A methionine, its flexible nonpolar side chain projecting from a strand, lay among the tyrosines, aliphatic residues and single aspartate of this site on the RNA-binding protein Hfq. The binder was an antibody Fv, numbered sequentially along each chain. All structures and binding outcomes described here came from computation, and none was measured.

Target sequence: MSNKGQLLQDPFLNALRKEHVPVSIYLVNGIKLQGNIESFDQYVVLLRNTVTQMVYKHAISTVVPARPVNFHPDAEASS

Starting design: VH: QITLKESGPTLVKPTQTLTLTCTFSGFSVSEYGVMVSWIRQPPGKALEWLALITYSDLKANNPSLKSRLTVTKDTSKNQVVLTMTNMDPVDTATYYCARMEPPFLAAYWGQGTLVTVSS VL: DIQMTQSPSSLSTSVGDRVTITCRASQGIGNKLAWYQQKPGKAPKLLIYEASKLQSGVASRFSGSGSGTDFTFTISSLQPEDVATYFCQQHLIPPVTFGQGTKLEIK

Structure prediction before any mutation:
Amino acid sequence: MSNKGQLLQDPFLNALRKEHVPVSIYLVNGIKLQGNIESFDQYVVLLRNTVTQMVYKHAISTVVPARPVNFHPDAEASS
Amino acid sequence: QITLKESGPTLVKPTQTLTLTCTFSGFSVSEYGVMVSWIRQPPGKALEWLALITYSDLKANNPSLKSRLTVTKDTSKNQVVLTMTNMDPVDTATYYCARMEPPFLAAYWGQGTLVTVSS
Amino acid sequence: DIQMTQSPSSLSTSVGDRVTITCRASQGIGNKLAWYQQKPGKAPKLLIYEASKLQSGVASRFSGSGSGTDFTFTISSLQPEDVATYFCQQHLIPPVTFGQGTKLEIK
């Protein structure tokens, strides 16, 4: 698995997490989940609303932010 | 070659806290992508998933258990620990630990340990 | 939560017969459906994952099919050692949920 591919995904997810941007996550089977990104690792994302939902990254079809977010590929190592 | 083994008390009194340990061989709980779950089965009943912890310490608990569950990882001992508070006779079950394969597939199971909750 | 409902709850048939067990998910789960065999006093054993993929070391008489909400587990020719309880499980999203089981017996 390439680290460069993860860096591009990780900066986007990290920007959403740090800026507390509400998101809609669509799974490949059509399920829609909504909340804020609480945390993530190489394989899963934690999505928070009334409960915390663990979502496998490879089951995600699309992540739709409620508003535009800027991210930089070099903005790794978020706090 | 992958093995998991549950250990802990077999008899617990109502209101006490249960602590179970899962010890692993053939893999490290810190390996990328490793996820471990606790799953229980009351006698004669369906399996119930309890909690899961990832290699990076991300966690998910079954919301039906209202935060009674804490799952932690001890990398130096290659172990995962489940703590379940306020035990009740309805919590009598065989408790299993399982290594999960993506996504959330219980591929490798321990032998299980029966925990009886009674006075 | 995605609820899993199995049918039938028990089944009695003869050695050599074809066995069919069904599992229904309350929401679409794609192909993220697993089947387990559990013998008394033992942990479940994974047989099939992603609806139709056979786990390594599992006999070819076991098979699975389906997608979305409706899934089928088949034993093509029942053997004496196949007496067990069979469970389905959705493995798409926590909370991970299991069917209530189908107890399979030989007449």

That methionine, target M54, initially met heavy L52, T54, A60 and F104 and light P94. Heavy T54 and S56 hydrogen-bonded to target D41, while CDR-H3 rested against target Y56. Each candidate was built on the best design so far and compared with it.

Candidate 1, heavy L58W/F104Y with light Q27L/I29Y, was predicted to impair binding. Heavy L58 in CDR-H2 had lain against target F40, D41 and L46, and heavy F104 in CDR-H3 against target M54 and Y56. Added bulk may have crowded these surfaces, but the variant could not be placed reliably.

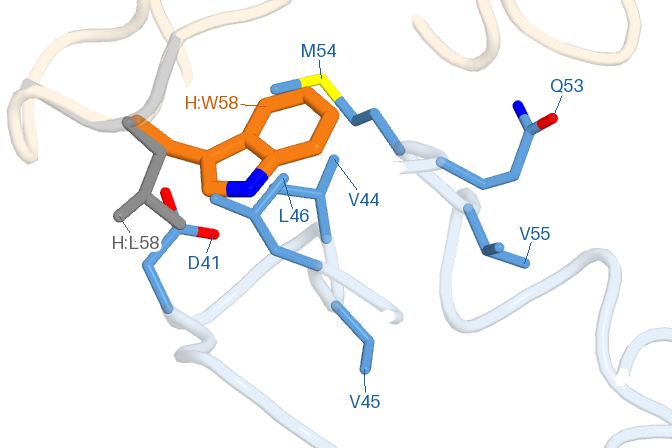
Heavy L58W, laid onto the earlier pose near target D41, L46 and M54, with the old side chain gray, the new orange and target residues blue. In every panel, a dashed line is a polar contact in that particular model; the description keeps to bonds found in a majority of the models.

Candidate 2 combined heavy L58E/P102K with light G30A/P94L and was a poorer predicted binder. Its geometry was uncertain. Glutamate could have been repelled by target D41, and the two lost prolines had contacted target Y56, Q53 and M54, so several causes were plausible.

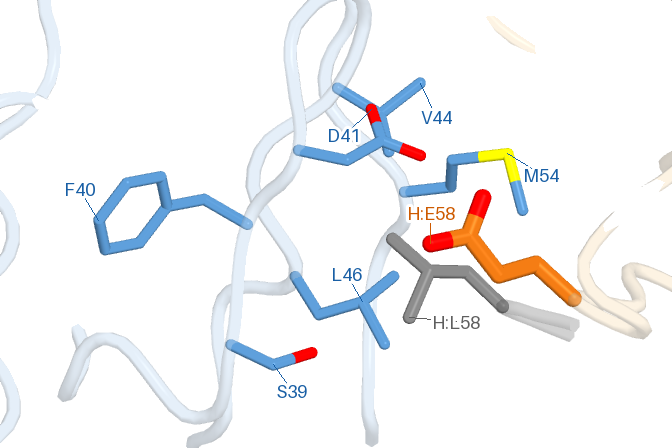
Heavy L58E beside target F40, D41 and L46.

Heavy L58I alone, candidate 3, was predicted to destabilize the complex. No trustworthy pose emerged, although isoleucine matches leucine in size and hydrophobicity. Its branch lies closer to the backbone, suggesting that shape mattered at this position.

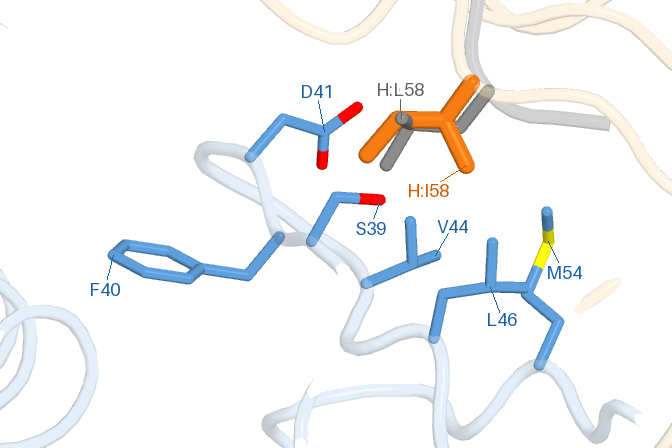
Heavy L58I near target F40, D41 and L46.

Candidate 4, heavy L58Y with light G30Y, was expected to be a weaker binder. Light G30 in CDR-L1 had only grazed target N29. The new contacts could not be assigned, but a flat ring may have fitted poorly where heavy L58 had been.

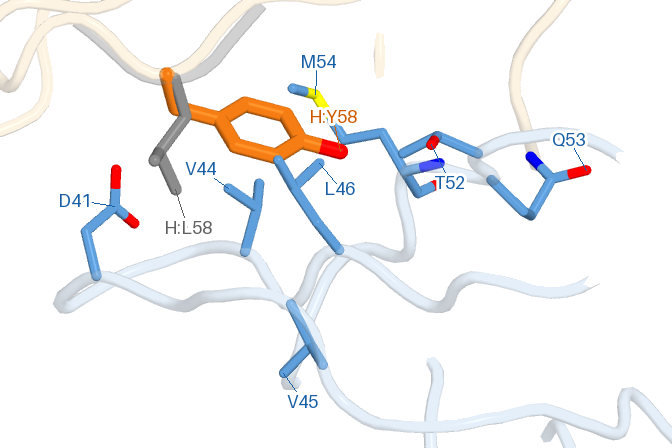
Heavy L58Y, laid onto the earlier pose near target D41, L46 and M54.

With heavy G33W and light Q27W/G28F/G30V, candidate 5 was predicted to impair binding. The backbone of light G28 had hydrogen-bonded to target N29, while the other positions made marginal contact. Replacing three glycines may have strained the loops, though no dependable pose was available to show it.

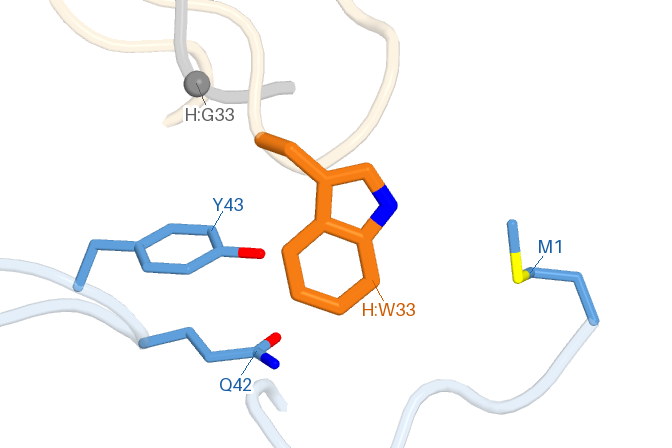
Heavy G33W near target Q42 and Y43.

Candidate 6, heavy G33W/S56R, was a poorer predicted binder, and the starting design remained the best so far. Heavy G33 in CDR-H1 had brushed target Y43, and heavy S56 had bonded to target D41. Arginine can pair with aspartate but needs more room than serine. With the arrangement unresolved, either substitution could have been responsible.

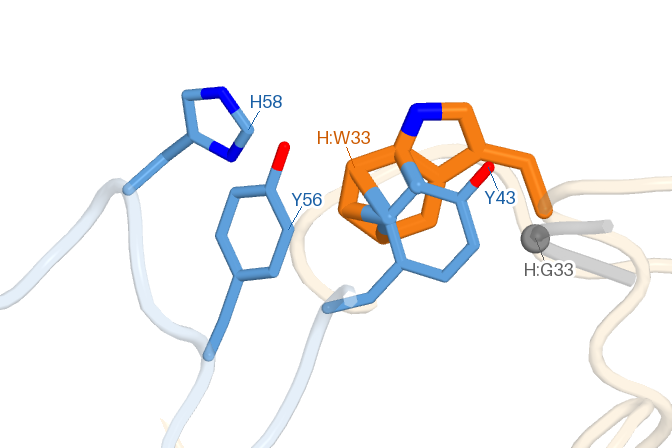
Heavy G33W with target Y43, Y56 and H58.

Heavy Y32P, candidate 7, was predicted to improve binding greatly and was carried forward. The CDR-H1 tyrosine had only skimmed target Q42 and Y43, whereas proline settled against Y43. Light L92 also gained contact with target L27. Two hydrogen bonds disappeared, from heavy T54 to target D41 and from heavy Y55 to the target Q42 backbone. Proline associates well with aromatic rings and restricts its own backbone, which may have outweighed those losses.

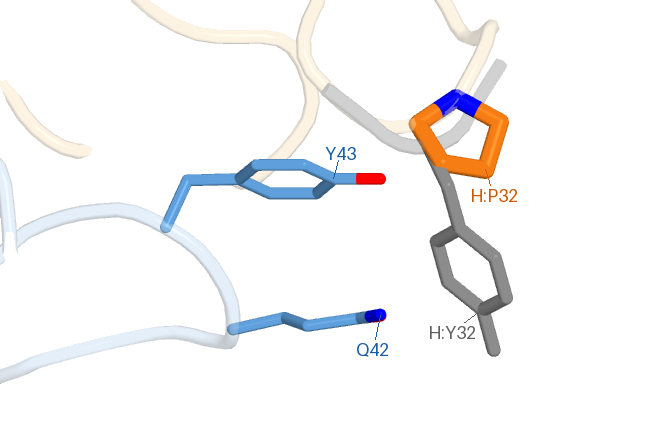
Heavy Y32P beside target Q42 and Y43.

Candidate 8, heavy S56T, left predicted binding essentially unchanged and was not kept. Threonine preserved the hydroxyl and the hydrogen bond to target D41, although neighboring heavy Y55 lost its packing against that aspartate. The extra methyl group apparently offered no net benefit.

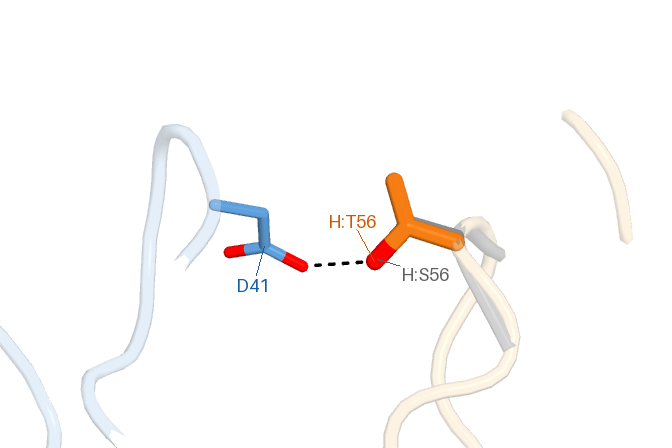
Heavy S56T beside target D41.

Candidate 9, heavy P32V, was expected to be a much weaker binder. Valine still lay against target Y43, and both hydrogen bonds lost with proline returned, so the contacts did not explain the drop. Since tyrosine and valine both fared far worse than proline, its ring may have helped mainly by shaping the loop.

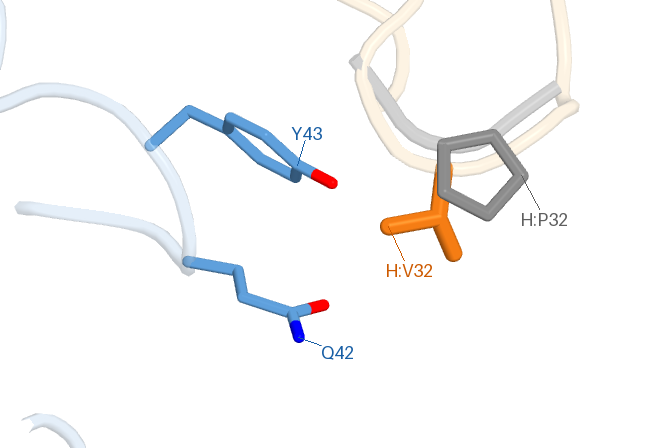
Heavy P32V near target Q42 and Y43.

Heavy M35W/K59E/P103Y with light I29N, candidate 10, was predicted to destabilize the complex severely. Heavy M35 and P103 had both rested on target Y56. Tryptophan additionally reached target Y43 and V44, while tyrosine met target Y43 and H58 and hydrogen-bonded to their backbones. Heavy position 59 stayed peripheral, light position 29 lost its faint contact, and light G28 lost its bond to target N29. Broader aromatic contact was thus no guarantee of improvement, though no single substitution could be blamed.

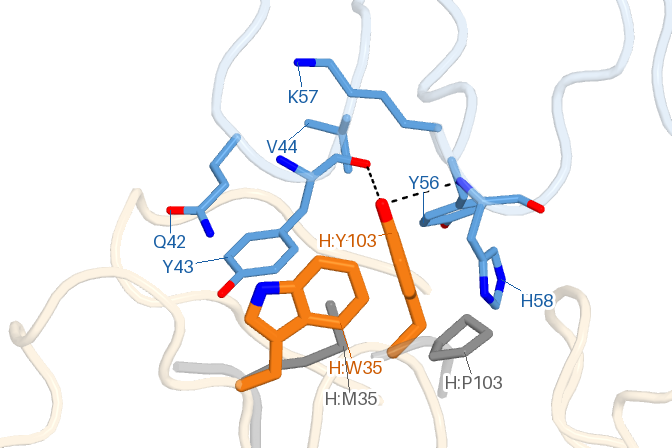
Heavy M35W/P103Y near target Y43, V44, Y56 and H58, with the old binder laid onto the new pose.

Candidate 11, heavy T54R with light P94V, was predicted to stabilize the complex and became the best design so far. Arginine kept threonine's contact with target M54, extended to V44 and formed a salt bridge with D41. In CDR-L3, valine exchanged proline's backbone hydrogen bond to target Q53 for a backbone-to-backbone bond with M54. Unlike proline, valine has an amide hydrogen to offer a strand. Heavy F104 and light I93 gained contact with target V55, while heavy L58 and A60 drew away from target L46 and M54, respectively. Either substitution, or both, could have supplied the gain.

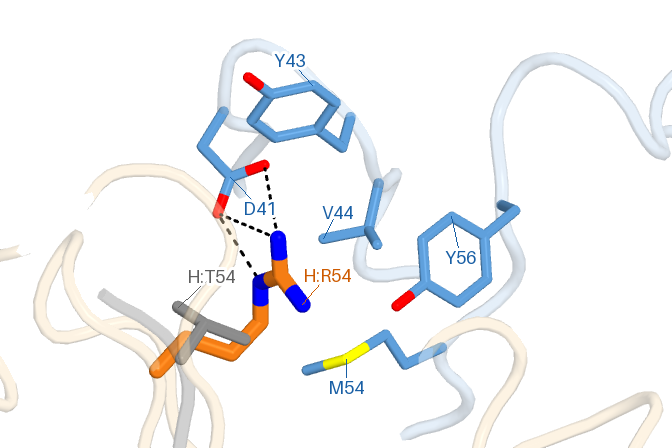
Heavy T54R among target D41, V44 and M54.

Heavy R54A/S56G made candidate 12 a far poorer predicted binder. Alanine lost the salt bridge and scarcely reached target V44 and M54. Glycine bonded to target D41 through its backbone, but the packing of serine and heavy Y55 there was gone. Trimming both side chains probably left CDR-H2 too loosely fitted, despite a new contact between heavy L58 and target S39.

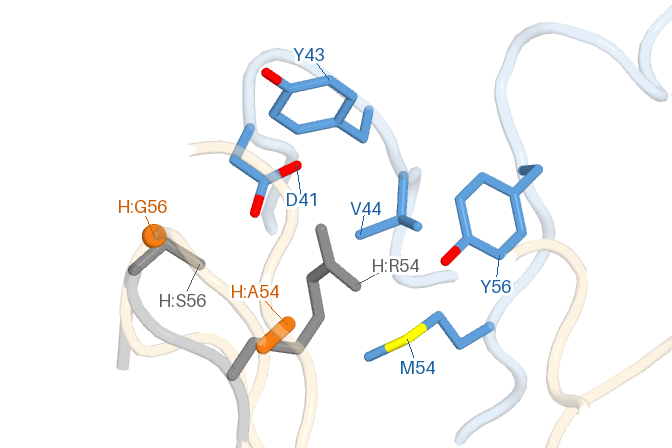
Heavy R54A/S56G near target D41, V44 and M54.

Candidate 13, heavy R54L/P103N, was predicted to impair binding. Leucine retained contact with target V44 and M54 without the salt bridge, and heavy L58 regained target L46. Asparagine traded proline's packing against target Y56 for a hydrogen bond to H58. The cost may have come from the lost charge, the lost proline or both.

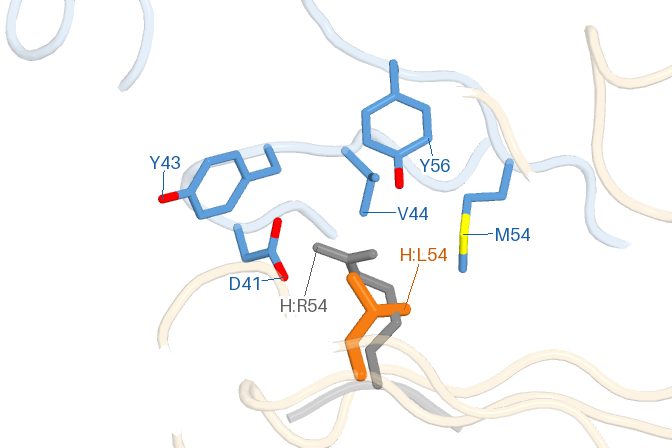
Heavy R54L among target D41, V44 and M54.

Heavy L52M, candidate 14, made little difference to predicted binding and was not retained. The flexible methionine in CDR-H2 only brushed target M54, where leucine had packed, while heavy M35 gained contact with target Y56. These changes may have offset each other.

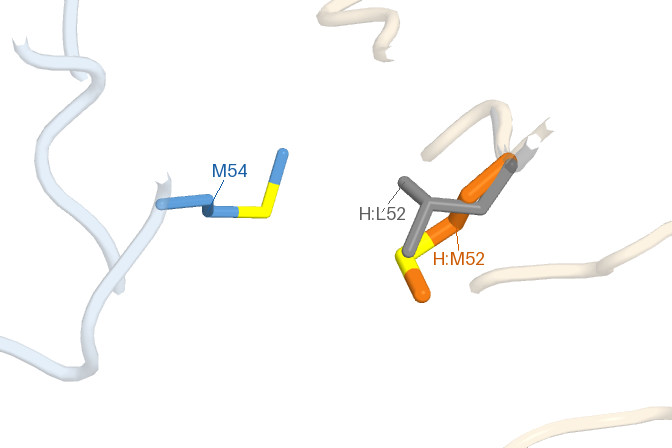
Heavy L52M beside target M54.

Candidate 15, heavy L52V/R54T with light Q27L/I29S, was expected to be a stronger binder and was kept. Valine and threonine both lay against target M54, although arginine's salt bridge and contact with target V44 were lost. Heavy M35 now reached target M54, perhaps using space freed by the smaller side chains, and heavy L58 recovered target L46. Light L27 met target I31 as glutamine had, but with a wholly nonpolar side chain, while light S29 remained marginal. No substitution was isolated, but the salt bridge was dispensable in this combination.

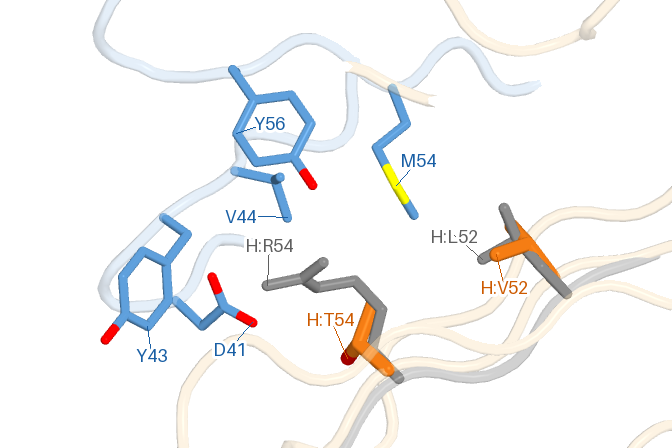
Heavy L52V/R54T near target D41, V44 and M54.

Candidate 15 was the best design overall, a far better predicted binder than the start, with a confidently modelled interface. It carried heavy Y32P/L52V and light Q27L/I29S/P94V, heavy position 54 having returned to threonine.

Final design: VH: QITLKESGPTLVKPTQTLTLTCTFSGFSVSEPGVMVSWIRQPPGKALEWLAVITYSDLKANNPSLKSRLTVTKDTSKNQVVLTMTNMDPVDTATYYCARMEPPFLAAYWGQGTLVTVSS VL: DIQMTQSPSSLSTSVGDRVTITCRASLGSGNKLAWYQQKPGKAPKLLIYEASKLQSGVASRFSGSGSGTDFTFTISSLQPEDVATYFCQQHLIVPVTFGQGTKLEIK

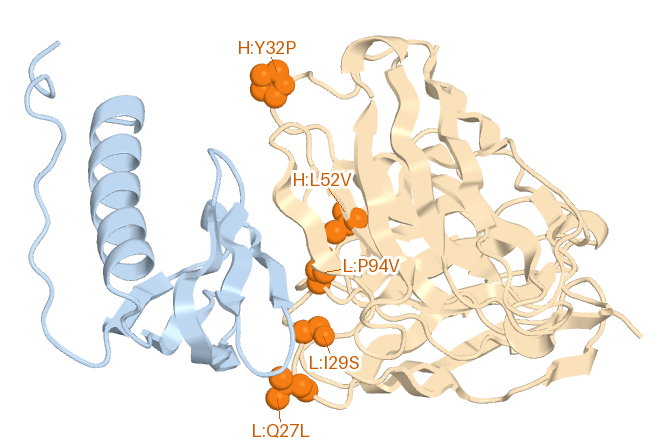
The whole final complex, with the target pale blue, the binder pale orange and side chains differing from the start as orange spheres.

The predictions favored a largely nonpolar enclosure for target M54, made by heavy M35, V52, T54 and F104 and light V94, which also paired with its backbone. They favored prolines against the target tyrosines: heavy P32 on Y43, the best-supported single choice, and heavy P102 and P103 on Y56, tested only in combinations. Target D41 was suited by a small hydroxyl side chain at heavy 56, and target F40 and L46 by leucine at heavy 58. Aliphatic residues at light 27, 92 and 93 covered target L27, I31, L33 and V55. The predictions argued against replacing heavy P32 or L58 and, less certainly, against putting bulky residues in place of loop glycines or trimming heavy 54 and 56 together. Extra polar bonds alone did not ensure better predicted binding.